A lone phenylalanine, the only aromatic residue in its chain, lies among the aliphatic and basic side chains of this target, the small ribosomal subunit protein bS20 from a Gammaproteobacteria bacterium.

Target: MSSLSRPMANIQSAKKRSRQANSRNALKSSQRASIRTMIKSVEEAINQKDSSKAKDLFASAQKALDKLANKKVLPKNKVARQKSRLSNSIKKLG

Starting binder, 88 residues in three helices: SEEEDKEEFFLLIMLVIMLRLITARRYIRKYRVSEEDRRRFEELRREAEEIRRAGEAGELELSDEMFDELENLSDEIASLIAKIEAEQ

Predicted starting complex, target first:
């Protein structure tokens, strides 16, 4: 019995439904574009073993999470968990 | 708007997941890691990449259930790192 299995079915199910509702793709903001740029930089770091870029992104990502927490649209504990995960990830990169 | 904030949160969670993948890859390259753990890493990396691409294409519904699954994925990567770390 695999204790490490991921519920891939849940991801595929969400994927199918989203294709039927794919009209919202046109809405973008400069904030989301900035985060997408950060993700791209992290992807490049995964491929090239350059962890210094990841550390440079830490302060920007924390700032973005703090802004989201202040908007009260998302539960504060969910945002706080992501801040903690981000901090731990940076520490482990060392 | 709420939808825009959910999209921003999704991207930030993806960033955390990608940072954890960097850490896991460094551990796998630094240490002698079992074939099982290497296979698990590739599983998690491919799943994360699929989610990222689907989200970028606007193909994901960003429900509470989807966010819970993303947190589970993030925690599974952290568990892999901890397993490798404990074996050293």
């Amino acid at each position: 019995m695999s204790s490490l299995s991921r519920p891939m079915a849940n991801i595929q199910s969400a994927k199918k439904r989203s294709r039927q509702a794919n009209s919202r793709n046109a809405l973008k903001s400069s904030q989301r574009a900035s985060i997408r740029t950060m993700i791209k930089s992290v992807e490049e770091a995964i491929n090239q073993k350059d962890s210094s870029k990841a550390k440079d992104l830490f302060a920007s990502a924390q700032k973005a999470l703090d802004k989201l927490a202040n908007k009260k649209v998302l539960p504060k504990n969910k945002v706080a968990r992501q801040k903690s995960r981000l901090s731990n990830s940076i520490k482990k990169l060392g | 708007s709420e939808e825009e904030d959910k999209e921003e949160f999704f991207l930030l969670i993806m960033l955390v997941i990608m940072l954890r993948l960097i850490t896991a890859r460094r551990y796998i390259r630094k240490y002698r890691v079992s074939e099982e753990d290497r296979r698990r890493f590739e599983e998690l990396r491919r799943e994360a990449e699929e989610i990222r691409r689907a989200g970028e294409a606007g193909e994901l519904e960003l429900s509470d259930e989807m966010f819970d699954e993303l947190e589970n994925l993030s925690d599974e990567i952290a568990s892999l790192i901890a397993k490798i770390e404990a074996e050293q």

All structures and binding effects here are predicted, and none is measured. Each design edits the incumbent, the best binder so far. Edited residues are always the binder's.

In the first helix, Arg20 lies against target Arg85 and Leu21 grazes Ile46. Glu71 forms salt bridges with target Arg81 and Arg85, while Glu56 has no lasting contact. Does the binder attach better after R20L/L21P/E56Q/E71L?

Result: No, it is predicted to attach far less well. No reliable pose emerges. Proline may disrupt the main binding helix, and leucine cannot form Glu71's salt bridges, but the edits are not separated.

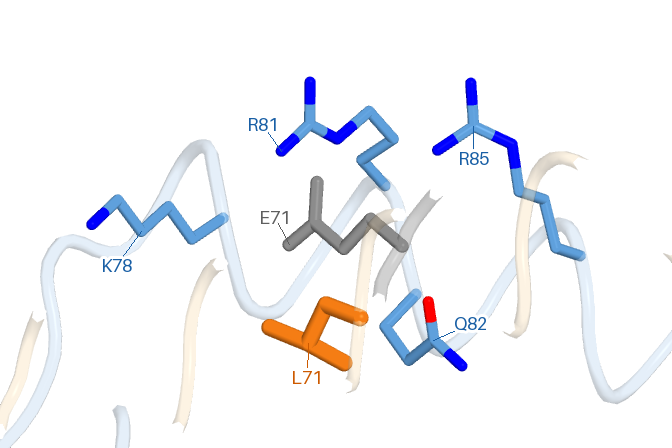
E71L near target Lys78, Arg81, Gln82 and Arg85, with the old side chain gray, the new one orange and target residues blue. Here and below, any dashes link polar atoms that lie close in one sampled model; only those that persist from model to model count as bonds in the text.

In the third helix, Asn72 brushes target Arg6 and Ala82 has no regular partner. Is binding lower or higher after N72R/A82D?

Result: Neither; it is computed to be essentially the same. Arg72 makes no lasting contact and Asp82 only skims target Lys92, so both seem peripheral.

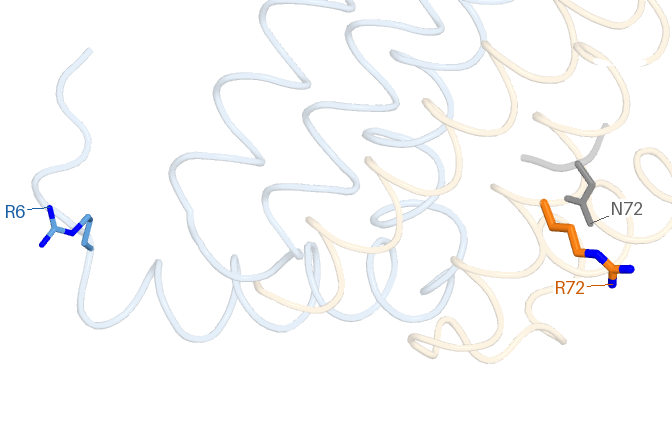
N72R beside target Arg6.

Leu12 sits against target Ile35, Ala64 and Leu65, and Glu69 hydrogen-bonds to target Asn10. Is L12M/E69L a poorer binder than the incumbent?

Result: No, an equivalent one in the model. Met12 keeps Ala64 and Leu65, while Leu69 rests on target Asn10 and Ile11, perhaps replacing the hydrogen bond with packing.

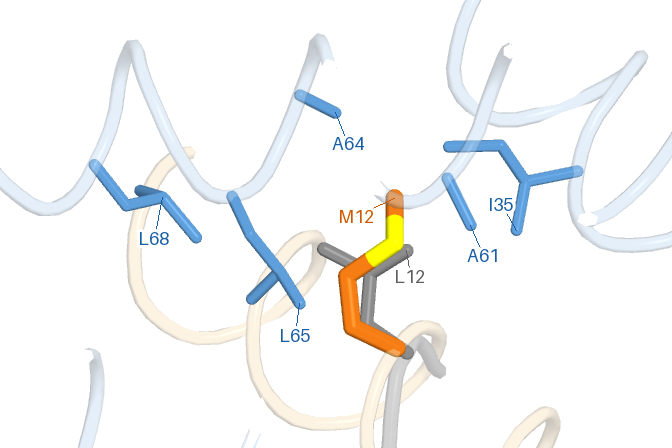
L12M among target Ile35, Ala64 and Leu65.

Leu12 has those same neighbours, and Arg25 only grazes target Ile46. What is L12M/R25D likely to do to binding?

Result: Likely nothing. Met12 now reaches target Leu65, Leu68, Val79 and Gln82, and Asp25 rests on Ile46. This hydrophobic patch apparently accepts a flexible methionine as readily as leucine.

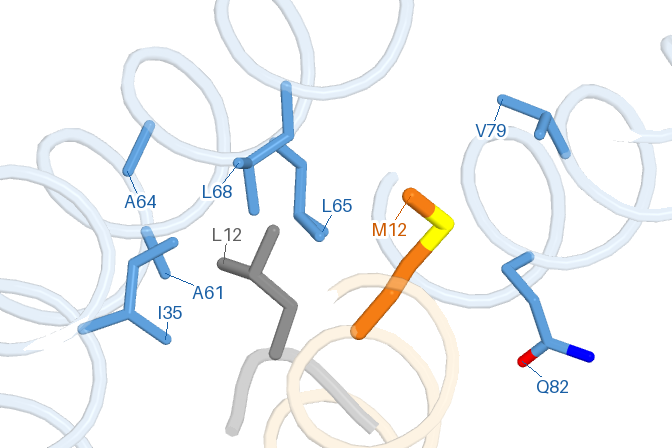
L12M with target Leu65, Leu68, Val79 and Gln82.

Leu19 nestles among target Val42, Ser89, Ile90 and Leu93, with Arg25 still at the rim. Does L19M/R25H lose or gain affinity?

Result: It gains a great deal of predicted affinity and becomes the incumbent. Met19 gives up Val42 but adds target Phe58 and Leu86, while His25 has no lasting contact. Reaching further into the hydrophobic pocket is the likely reason, though neither edit is tried alone.

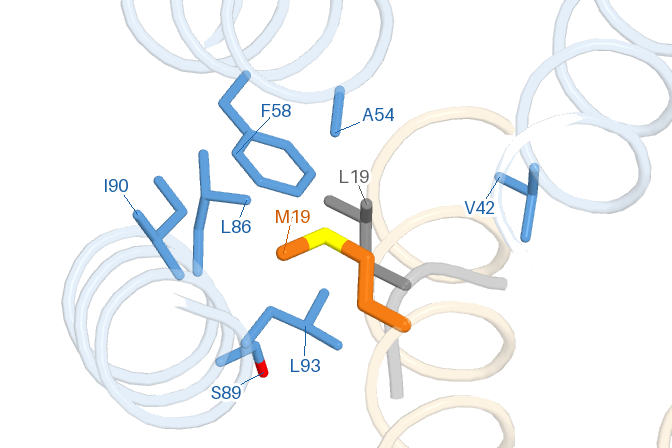
L19M amid target Val42, Phe58, Leu86 and Leu93.

Met18 touches target Ile39, Met19 occupies the Phe58 pocket, Asp64 meets target Lys78, and Glu76 skims target Ser3 and Pro7. After M18R/M19I/D64Y/E76S, how well does the binder bind?

Result: Probably better than before, and all four edits carry forward. Arg18 adds a salt bridge to target Glu43, Ile19 retains Phe58, Tyr64 covers target Leu74, Pro75 and Lys78, and Ser76 sits free. The new charge pair may help, but the credit cannot be divided.

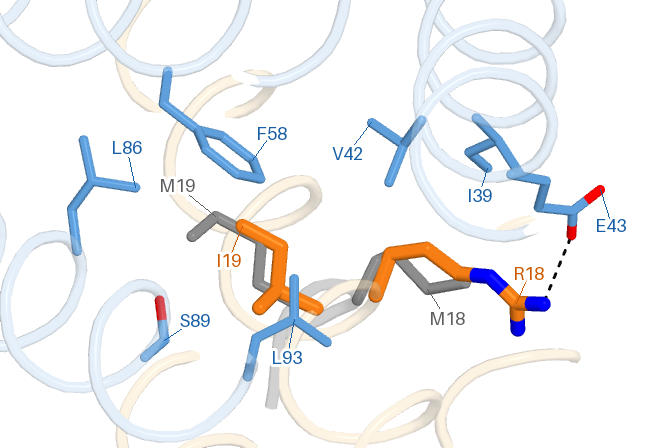
M19I and M18R near target Ile39, Glu43, Phe58 and Leu93.

Second-helix Glu47 pairs with target Arg6, and Tyr64 lies over target Leu74, Pro75 and Lys78. Does the binder attach better after E47R/Y64D?

Result: No, about as before in the prediction. Both positions lose their contacts and the pose shifts, suggesting that neither interaction is essential.

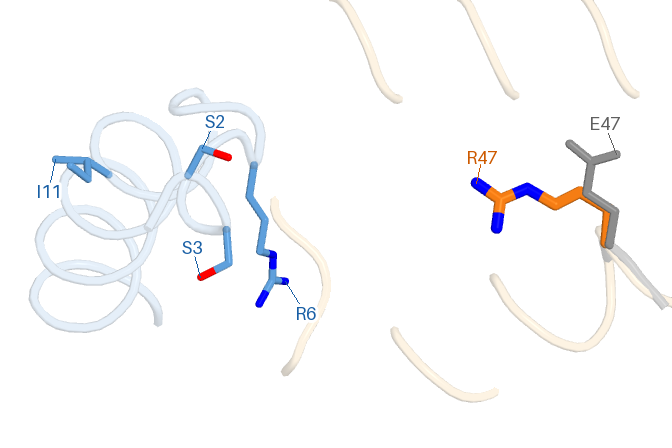
E47R near target Arg6 and Ile11.

Arg20 presses against target Arg85 despite their like charges, and Arg40 brushes target Ser2. Is binding lower or higher after R20Q/R40K?

Result: Much lower, as modelled. Gln20 leaves Arg85 and merely grazes target Ser89, while Lys40 has no partner. Arginines can stack their flat ends, so that packing may outweigh the repulsion, though R40K could contribute.

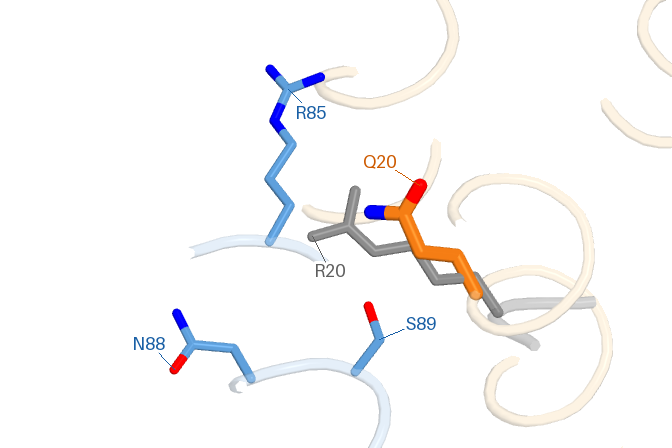
R20Q near target Arg85, Asn88 and Ser89.

Asp5 touches target Leu68 and Leu74 and forms a salt bridge with Lys71, while Glu50 rests on target Met8. Is D5S/E50R a poorer binder than the incumbent?

Result: No, it is predicted to be equivalent. Ser5 keeps only Leu74 and Arg50 loses Met8. The salt bridge, near the helix end, seems dispensable.

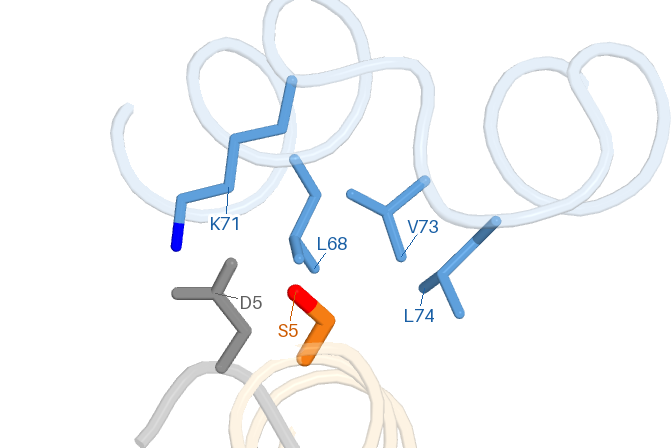
D5S beside target Leu68, Lys71 and Leu74.

Phe10 leans on target Leu27 and Ile35, and the binder's Glu43 has no regular contact. What is F10Y/E43I likely to do to binding?

Result: Likely nothing. Neither new residue holds on to the target, but binder Leu11 and Leu15 pick up target Ile39, possibly compensating.

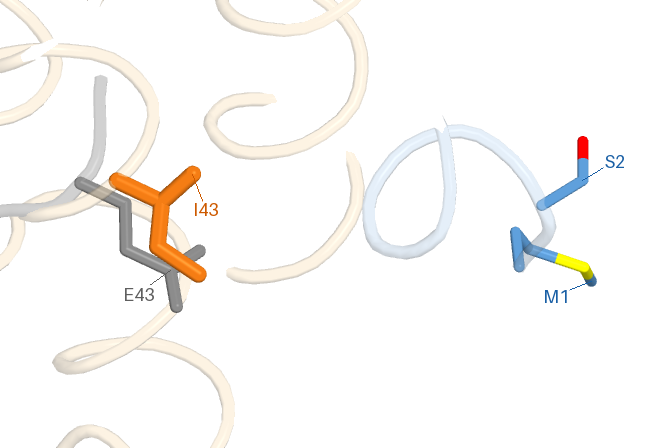
E43I near target Met1 and Ser2.

Glu3 just reaches target Arg24, and the binder's Glu43 remains unpartnered. Does E3H/E43S lose or gain affinity?

Result: Neither, by the computation. His3 hydrogen-bonds to the backbone of target Arg24 and Ala26 and touches Asn25 and Lys28, while Ser43 stays free. Contacts with this possibly mobile loop may be worth little.

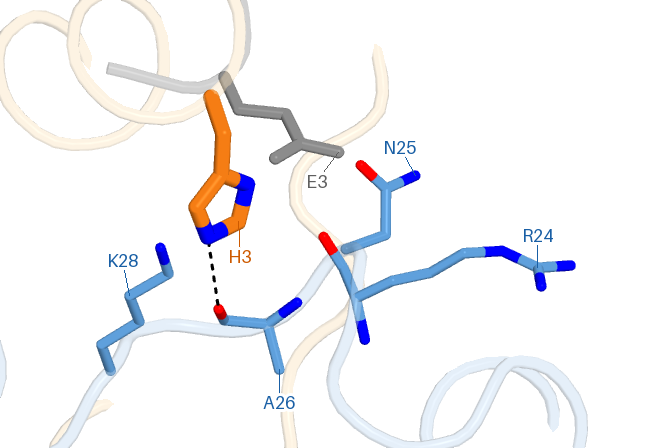
E3H beside target Arg24, Asn25, Ala26 and Lys28.

Arg26 hydrogen-bonds to the backbone of target Leu93, and Arg46 has no partner. In a binder loop, Gly58 skims target Ser18 and Leu27, among others, and Glu61 pairs with target Arg17. After R26H/R46L/G58S/E61D, how well does the binder bind?

Result: Probably about as well as before. The pose shifts and none of the new residues keeps a contact, so these outlying interactions appear replaceable.

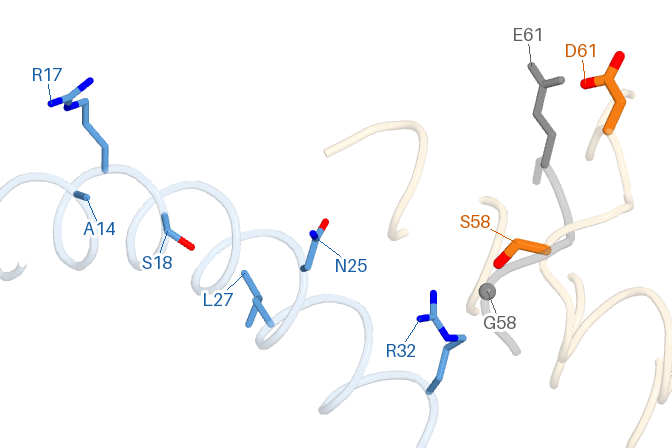
E61D and G58S near target Ala14, Arg17, Ser18 and Leu27.

Glu8 only grazes target Ala64 and Leu68, and Arg52 lies on target Ile39. Does the binder attach better after E8I/R52Y?

Result: Yes, it is predicted to attach better, and this design becomes the incumbent. Ile8 fits against target Gln31, Ile35 and Leu68, while Tyr52 keeps Ile39. Replacing a charge beside hydrophobic residues plausibly helps, although tyrosine may share the credit.

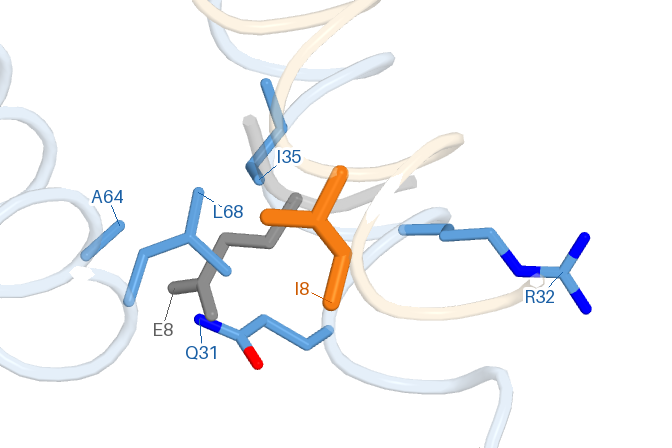
E8I among target Gln31, Ile35, Ala64 and Leu68.

Glu2 touches target Val73, and Leu15, midway along the first helix, sits against target Met38, Ile39 and Val42. Is binding lower or higher after E2L/L15E?

Result: Far lower in the model. Leu2 keeps Val73, but Glu15 retains only Ile39 and approaches target Glu43. An acid on a hydrophobic surface, beside another acid, is the likely cause.

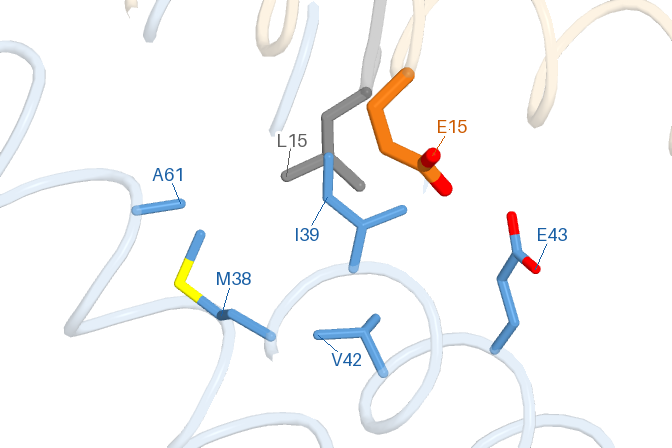
L15E near target Met38, Ile39, Val42 and Glu43.

Ala54 brushes target Lys15, while Tyr64 now hydrogen-bonds to the backbone of target Val73 and touches Pro75. Is A54M/Y64D a poorer binder than the incumbent?

Result: No, the prediction makes it equivalent. Met54 finds no partner and Asp64 rests on target Lys78. Again the tyrosine seems optional.

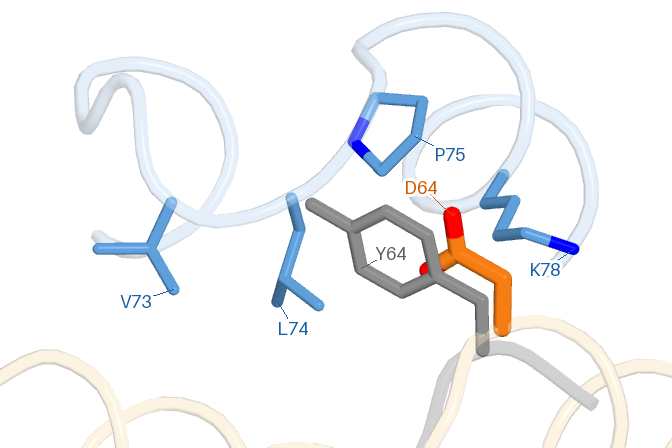
Y64D beside target Val73, Pro75 and Lys78.

Glu4 lies against target Lys28, and Glu47 skims target Met8. What is E4F/E47F likely to do to binding?

Result: Likely diminish it greatly. Phe4 meets target Gln31 and Phe47 meets target Met8 and Ile11, while binder Glu2, Asp5 and Lys6 lose contacts around target Lys71 and Val73. Removing two acids may hurt against so basic a target, but the contacts do not explain the size of the drop.

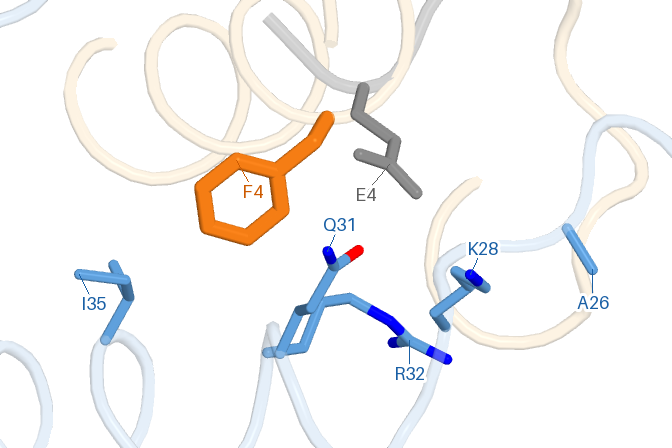
E4F near target Lys28, Gln31 and Arg32.

Phe9 is surrounded by target Leu65, Leu68, Leu74, Lys78, Val79 and Gln82. Leu15 holds the target's Met38 patch, Thr23 touches target Lys92, and Phe67 touches Leu74. Does F9N/L15V/T23W/F67W lose or gain affinity?

Result: It loses heavily in predicted affinity, leaving no dependable pose. A small, polar asparagine probably cannot fill Phe9's pocket, though the shorter valine and bulky tryptophans could also be responsible.

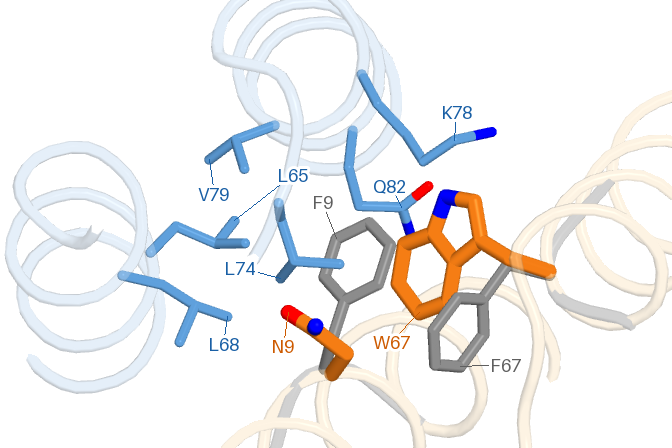
F9N and F67W laid onto the incumbent's pose, near target Leu65, Leu68, Leu74 and Val79.

Arg18 pairs with target Glu43 and hydrogen-bonds to the backbone of Ile39. Ile19 contacts target Val42, Phe58, Ser89 and Leu93. After R18Y/I19L, how well does the binder bind?

Result: Probably less well than before. Leu19 keeps all four neighbours, whereas Tyr18 merely rests on Glu43, which points to arginine's lost polar bonds as the cost.

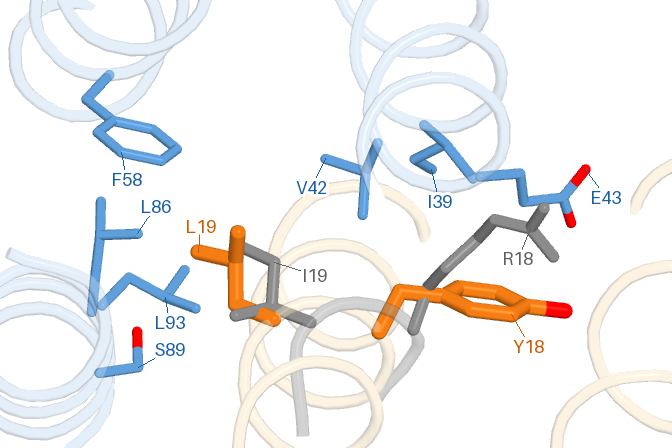
I19L and R18Y near target Val42, Glu43, Phe58 and Leu93.

The best design is the one made by E8I/R52Y. It differs from the start by E8I/M18R/L19I/R25H/R52Y/D64Y/E76S and is predicted to bind far better, through a confidently modelled interface.

Final binder: SEEEDKEIFFLLIMLVIRIRLITAHRYIRKYRVSEEDRRRFEELRREAEEIYRAGEAGELELSYEMFDELENLSDSIASLIAKIEAEQ

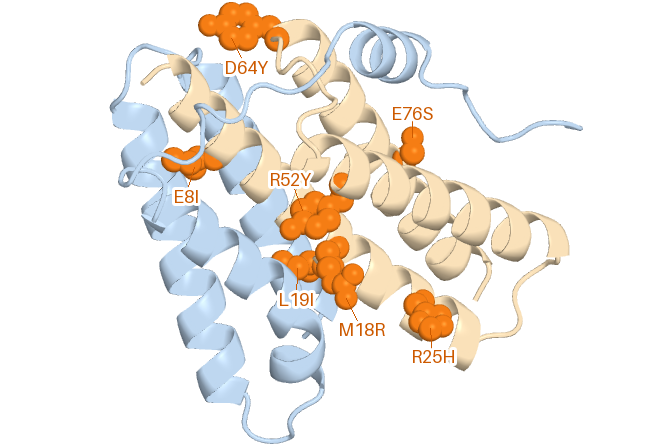
The final complex, with the target pale blue, the binder pale orange and side chains that differ from the start as orange spheres.

The predictions favor a continuous hydrophobic face on the binder's first helix. It has Ile8 against target Ile35 and Leu68, Phe9 in the pocket lined by target Leu65, Leu74 and Val79, and leucine or methionine at 12. Leu15 covers target Met38, Ile39 and Val42, and methionine or isoleucine at 19 reaches target Phe58. Alongside, they favor Arg18 paired with target Glu43, Arg20 against target Arg85, and acids such as Glu4 and Glu71 facing basic surroundings.

They disfavor designs that put proline in the first helix, polar residues at 9 or 15, or phenylalanines at 4 and 47, while binder positions such as 3, 5, 43 and 64 tolerate change. Because the edits come in groups, each single-position preference remains an inference.